Interviewer: The target is a DUF6894 domain-containing protein from the Rhizobium/Agrobacterium group.

Target sequence: MEQTRPKYFFHIRRNDVFEEDLEGIDLASPEQAREEAVAAAREIVAEGIRRGDPADGATFEIMTEEGSLVATVPFRSAVGLE

Starting minibinder: MEEEVKEVFKKFLKSMESGEDPDEVYDDAIEELEENVDLSDEEMEQMYRQLFTKFVIYRRVLKR

The predicted pose of the binder on its target:
Amino acid sequence: MEQTRPKYFFHIRRNDVFEEDLEGIDLASPEQAREEAVAAAREIVAEGIRRGDPADGATFEIMTEEGSLVATVPFRSAVGLE
Amino acid sequence: MEEEVKEVFKKFLKSMESGEDPDEVYDDAIEELEENVDLSDEEMEQMYRQLFTKFVIYRRVLKR
Repeated sequence: MEQTRPKYFFHIRRNDVFEEDLEGIDLASPEQAREEAVAAAREIVAEGIRRGDPADGATFEIMTEEGSLVATVPFRSAVGLE
Repeated sequence: MEEEVKEVFKKFLKSMESGEDPDEVYDDAIEELEENVDLSDEEMEQMYRQLFTKFVIYRRVLKR
């Protein structure tokens, strides 16, 4: 298996539950992974607001395939509520 | 279990790369999770969030 691009896992911690990302995404850099997590958190919160469940207590914990934590992105922070 | 979910996600990502309609690809993945993976309501909700996350990310990455 060639390692041409790093793989990133977007785990979600929500309500004392760890929602594991089982199939990561190949992205160019940890900086891109963080940008994508911010965008995703905004979309999740927006969708939840329309349904009455904003999921604002959740956090992305972005890890590499090796298990190194490269970023945390609180959903509240992503939407500017902190 | 994990392998079944991983297969759904792998198919989802491959379909997104092939240029299929993103909304149809997402709906198909949702159906596959519901039909082919025995998940509790809580587990299903967790998988929906993970699938939606990849949907958002992949659409952005593919537009570049």

Designer: All structures and outcomes here are predictions, with no measurements behind them.

Interviewer: Round one makes Leu13→Lys/Gln46→Lys/Phe52→Tyr in the binder. What happens?

Designer: Leu13, on helix 1, grazes target Glu23 and Gly24. On helix 3, Gln46 meets target Glu19, and Phe52 target Glu43 and Ile44. The set is predicted to be harmless but no better, so it is dropped. Lys13 forms a salt bridge with target Asp26, perhaps offset by contacts lost elsewhere.

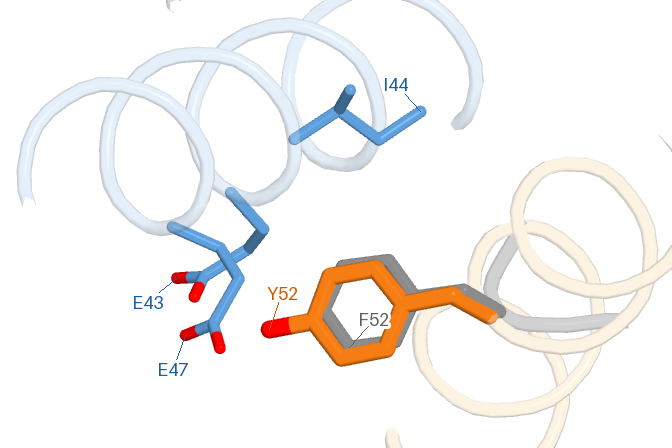
Phe52→Tyr, old side chain gray and new orange, with target Glu43, Ile44 and Glu47 in blue. The close-ups each come from a single predicted structure, whose polar contacts are dashed; some don't hold up in repeat predictions, and the text doesn't count them.

Interviewer: And Phe9→Asn/Arg49→Glu/Lys54→Phe?

Designer: Phe9 rests on target Glu23, while Arg49 and Lys54 pair with target Glu19 and Asp21. The predicted loss is large, leaving no reliable pose. Removing positive charge beside these acids may contribute.

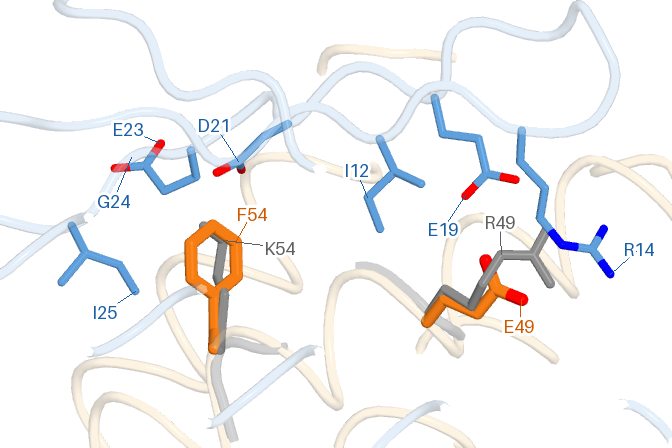
Lys54→Phe/Arg49→Glu overlaid on the parent's pose, with target Arg14, Glu19 and Asp21.

Interviewer: What about Thr53→Arg alone?

Designer: Thr53, on helix 3, touches target Phe60. The substitution is predicted to be harmless and is not kept. Arginine hydrogen-bonds to the target backbone, but helix 1 loses contacts with target Leu22, possibly cancelling the benefit.

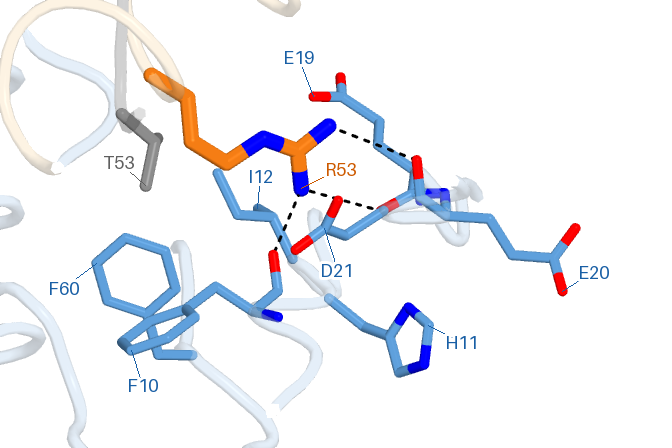
Thr53→Arg with target Phe10, Ile12, Glu19, Glu20 and Phe60.

Interviewer: Gln50→Val?

Designer: Gln50, on helix 3, hydrogen-bonds to the backbone of target Phe10 and Glu19. Replacing it is predicted to be harmful. Valine lies against target Glu19 and Asp21 but cannot make those bonds, which probably matter in this pose.

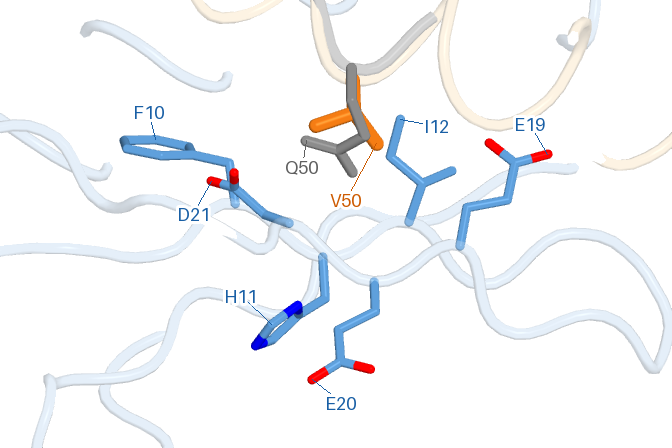
Gln50→Val with target Phe10, Glu19 and Asp21.

Interviewer: How does Gln46→Glu/Gln50→Phe/Phe52→Tyr fare?

Designer: Both glutamines contact target Glu19, and Phe52 target Glu43 and Ile44. This is a predicted loss. The binder shifts, Glu46 disengages, and Phe50 touches target Glu19 without glutamine's hydrogen bonds, one possible cause.

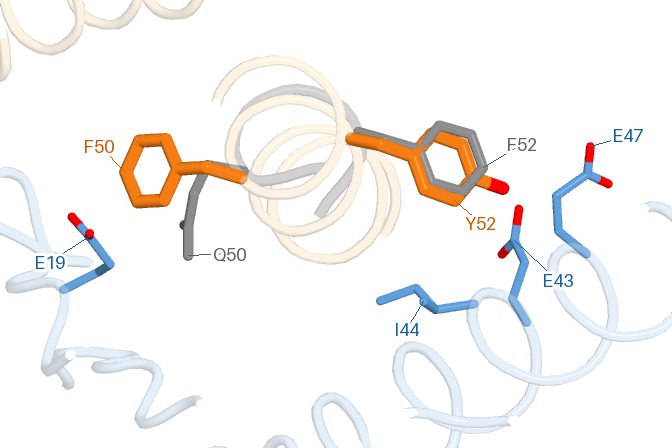
Gln50→Phe/Phe52→Tyr, parent overlaid on the new pose, with target Glu19, Ile44 and Glu47.

Interviewer: And Glu17→Lys?

Designer: Glu17, on helix 1, has no lasting target contact. The substitution is predicted to be helpful and enters the parent sequence. Lys17 forms a salt bridge with target Glu23 and a hydrogen bond to target Gly24's backbone, and the pose shifts. Matching that acid apparently outweighs approaching target Lys7.

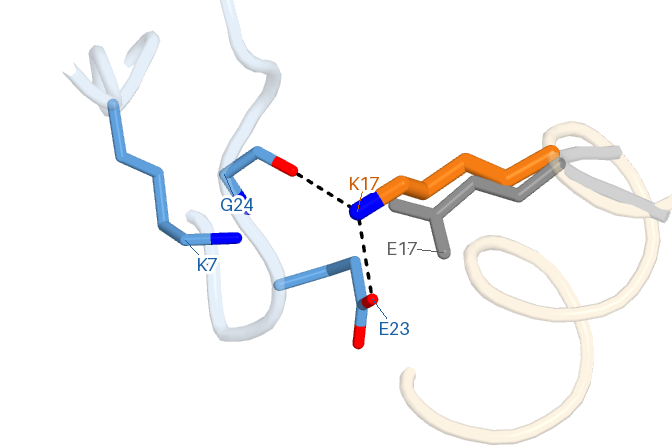
Glu17→Lys, parent overlaid on the new pose, with target Lys7, Glu23 and Gly24.

Interviewer: What comes of Lys14→Glu/Gln46→Lys/Thr53→Ile?

Designer: Lys14 touches target Glu23, and Gln46 is now free. Thr53 meets target Ile12, Ile44 and Phe60 and hydrogen-bonds to target Arg14. Together the substitutions are predicted to be harmful. Ile53 stays among hydrophobic residues, but the pose shifts and helix 1 sheds contacts, perhaps because target Glu23 repels Glu14.

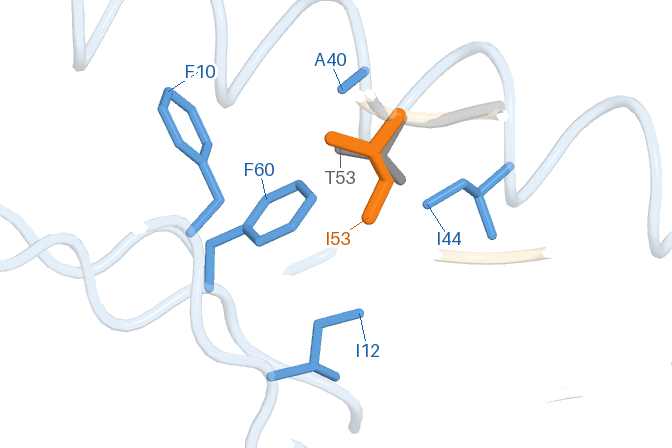
Thr53→Ile, parent overlaid on the new pose, with target Phe10, Ile44 and Phe60.

Interviewer: Gln50→Leu/Lys54→Tyr/Val56→Lys?

Designer: Gln50 now merely touches target Glu19, Lys54 bonds to the backbone of target Glu19 and Glu20, and Val56 meets target Ala40, Glu43 and Ile44. A predicted gain makes this the parent sequence. Tyr54 keeps those bonds and adds contact with target Ile12 and Asp21, while Lys56 pairs with target Glu43. Either may help, and Gln50 has no hydrogen bonds left to lose.

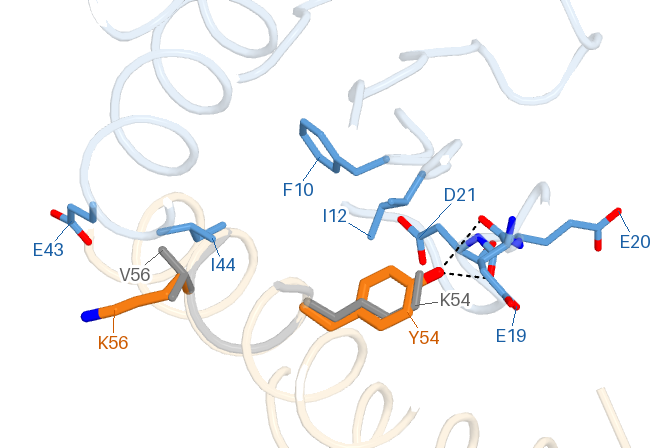
Lys54→Tyr/Val56→Lys with target Ile12, Glu19, Asp21 and Glu43.

Interviewer: What about Thr53→Ile/Lys56→Val/Lys63→His?

Designer: Thr53 faces the target's hydrophobic patch, Lys56 pairs with target Glu43, and Lys63 is free in the tail. The combination is predicted to be harmless, and the parent sequence stands. Ile53 reaches target Phe75. Val56 gives up the salt bridge, but binder Arg59 takes it over, possibly compensating.

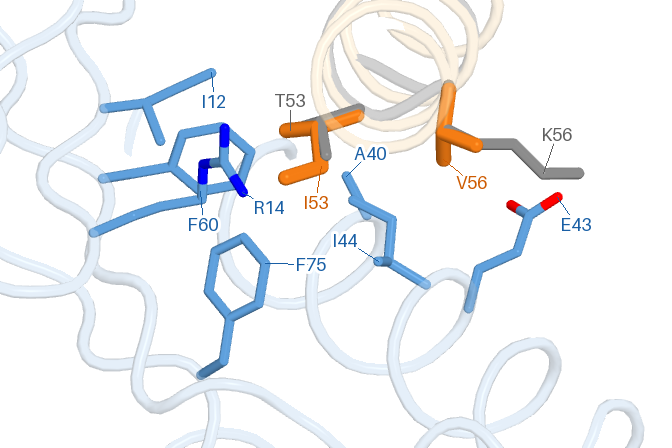
Thr53→Ile/Lys56→Val with target Glu43, Ile44, Phe60 and Phe75.

Interviewer: And Lys17→Ser/Phe52→Tyr/Arg64→Met?

Designer: Lys17 holds target Glu23 and Gly24, Phe52 touches target Ile44 and Glu47, and terminal Arg64 is unengaged. The result is a predicted loss. The binder docks differently, with Met64 against the target strand around Ile12. Losing Lys17's anchoring may permit that move.

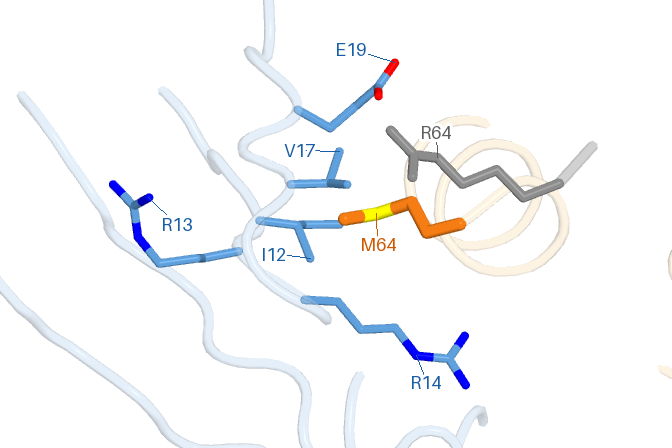
Arg64→Met, parent overlaid on the new pose, with target Ile12, Arg14 and Val17.

Interviewer: Leu50→Glu/Leu62→Ile/Arg64→Val?

Designer: Leu50 meets target Glu19; Leu62, ending helix 3, meets target Ile25; Arg64 has no steady partner. These are predicted to be very harmful, and no dependable pose emerges. Repulsion between Glu50 and target Glu19 is plausible, though not isolated.

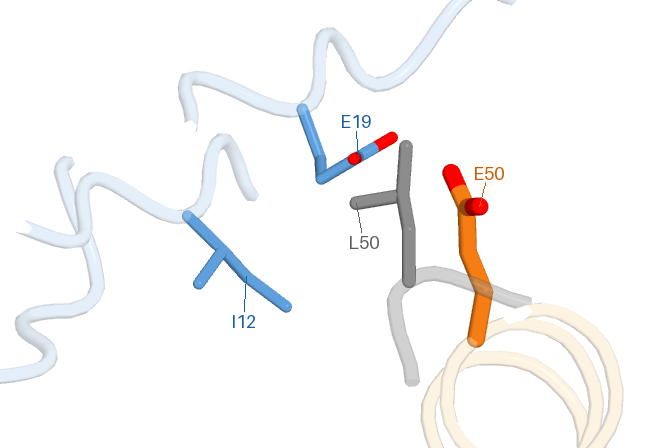
Leu50→Glu with target Ile12 and Glu19.

Interviewer: How about Met1→Pro/Tyr54→Thr/Lys56→Val?

Designer: Met1 brushes target Glu19, Tyr54 bonds to the target backbone from Glu19 to Asp21, and Lys56 pairs with target Glu43. This round brings a predicted loss. Thr54 only skims target Ile12. Since Val56 is tolerated in round nine, losing tyrosine's contacts without replacement seems the likelier cause.

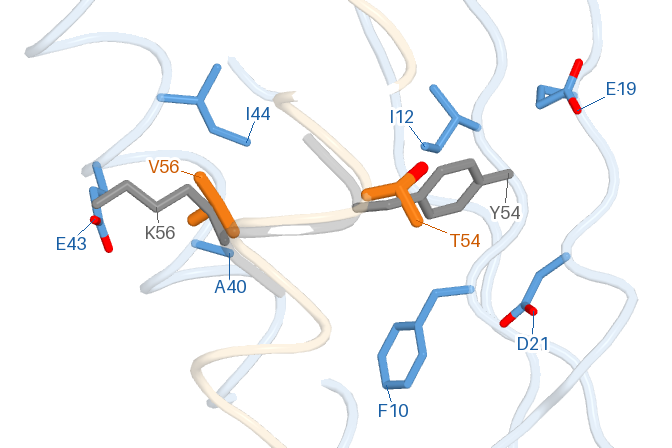
Tyr54→Thr/Lys56→Val with target Ile12, Glu19, Asp21 and Glu43.

Interviewer: Asp28→Asn?

Designer: Asp28 sits on helix 2, away from the target. The substitution is predicted to be harmless and is left behind. Asparagine makes no contact either, presumably explaining the tie.

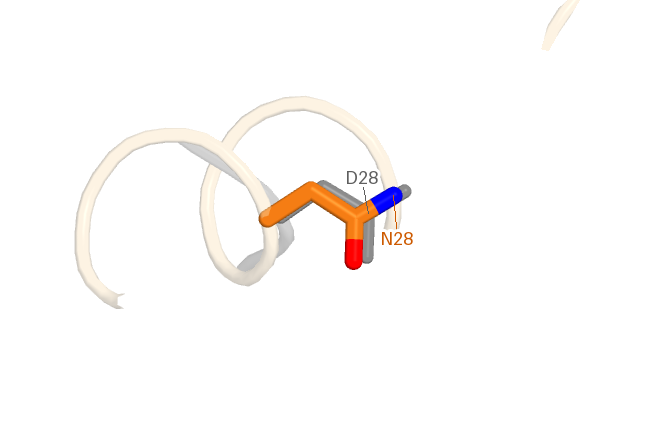
Asp28→Asn, with no target residue near enough to draw.

Interviewer: What does Arg49→Gly/Phe52→Gly/Ile57→Thr do?

Designer: Arg49 pairs with target Asp53, Phe52 covers target Ile44, and Ile57 nestles among target Phe10, Ala37, Ala40 and Phe60. A large predicted loss follows, with the binder's placement uncertain. The substitutions probably strip away hydrophobic packing, and glycines may also loosen helix 3.

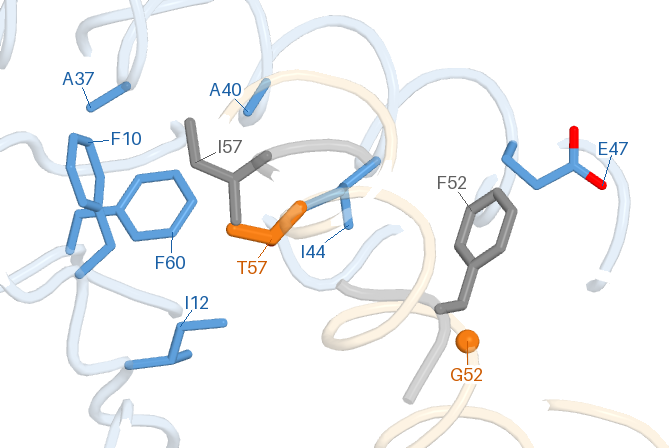
Ile57→Thr/Phe52→Gly with target Phe10, Ala40, Ile44 and Phe60.

Interviewer: And Phe52→Ile/Arg60→Ala/Leu62→Asp?

Designer: Phe52 touches target Ile44, Arg60 bridges target Glu36 and Glu43, and Leu62 rests on target Ile25. The set is predicted to be severely harmful, yielding no trustworthy pose. Lost salt bridges and a charge beside a nonpolar residue could both contribute.

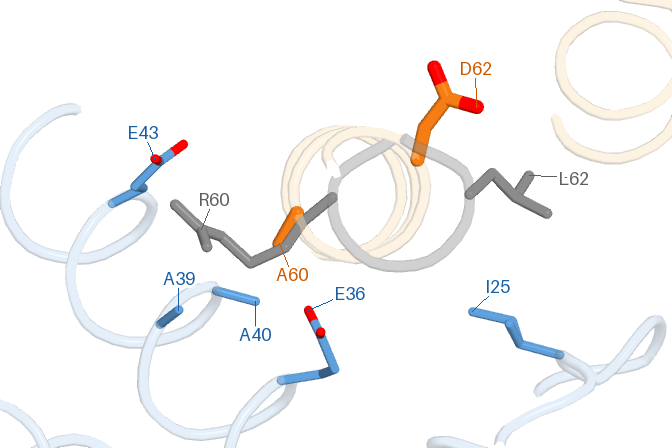
Arg60→Ala/Leu62→Asp with target Ile25, Glu36 and Glu43.

Interviewer: What about Leu13→Lys/Thr53→Ile/Tyr54→Ser?

Designer: Leu13 touches target Leu22 and Glu23, Thr53 the hydrophobic patch, and Tyr54 target Ile12 and Glu19 through Asp21. This is a predicted gain, and all three are kept. Lys13 forms salt bridges with target Glu19 and Asp21, Ile53 adds target Phe75, and Ser54 hardly makes contact. Lys13 may replace tyrosine's hold on that acidic stretch, unlike in round twelve, but no single substitution can take the credit.

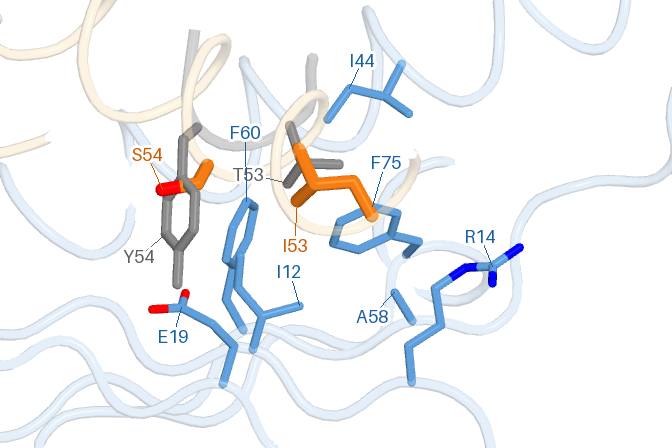
Thr53→Ile/Tyr54→Ser with target Ile12, Glu19, Ile44, Phe60 and Phe75.

Interviewer: Which design comes out best overall?

Designer: That one, a large predicted gain over the start, carrying Leu13→Lys/Glu17→Lys/Gln50→Leu/Thr53→Ile/Lys54→Ser/Val56→Lys.

Its sequence: MEEEVKEVFKKFKKSMKSGEDPDEVYDDAIEELEENVDLSDEEMEQMYRLLFISFKIYRRVLKR

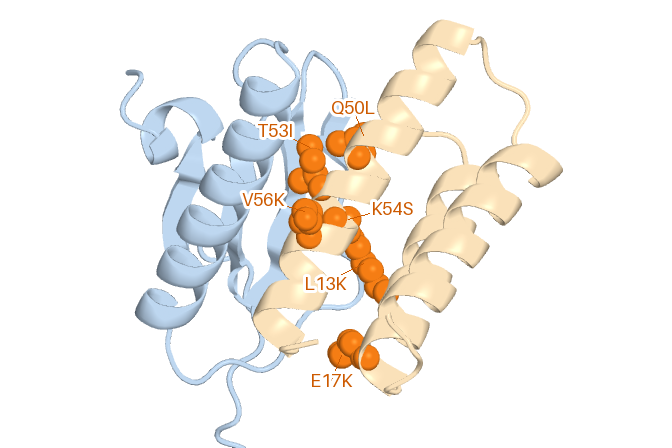
The final complex, target pale blue and binder pale orange, with side chains that differ from the start as orange spheres.

Interviewer: What does this target want from a binder?

Designer: The predictions favor a hydrophobic face on helix 3, edged with positive charge. Binder Ile53 and Ile57 cover the patch around target Phe10, Ile12 and Phe60. Binder Leu50 and Phe52 extend that packing, while Tyr58, Val61 and Leu62 gather on target Ile25.

At the edges, binder Lys13 and Lys17 meet target Glu19, Asp21 and Glu23, and binder Lys56 and Arg60 meet target Glu36, Glu43 and Glu47. Only Lys17 shows a predicted gain on its own. Binder position 56 appears to tolerate valine, and a small residue at 54 seems acceptable when other contacts compensate.

The predictions disfavor acids at binder positions 14, 49, 50 and 62, and trimming Phe52, Ile57 or Arg60, although that evidence comes from combined substitutions. They also argue against giving up hydrogen bonds to the target backbone with nothing in their place.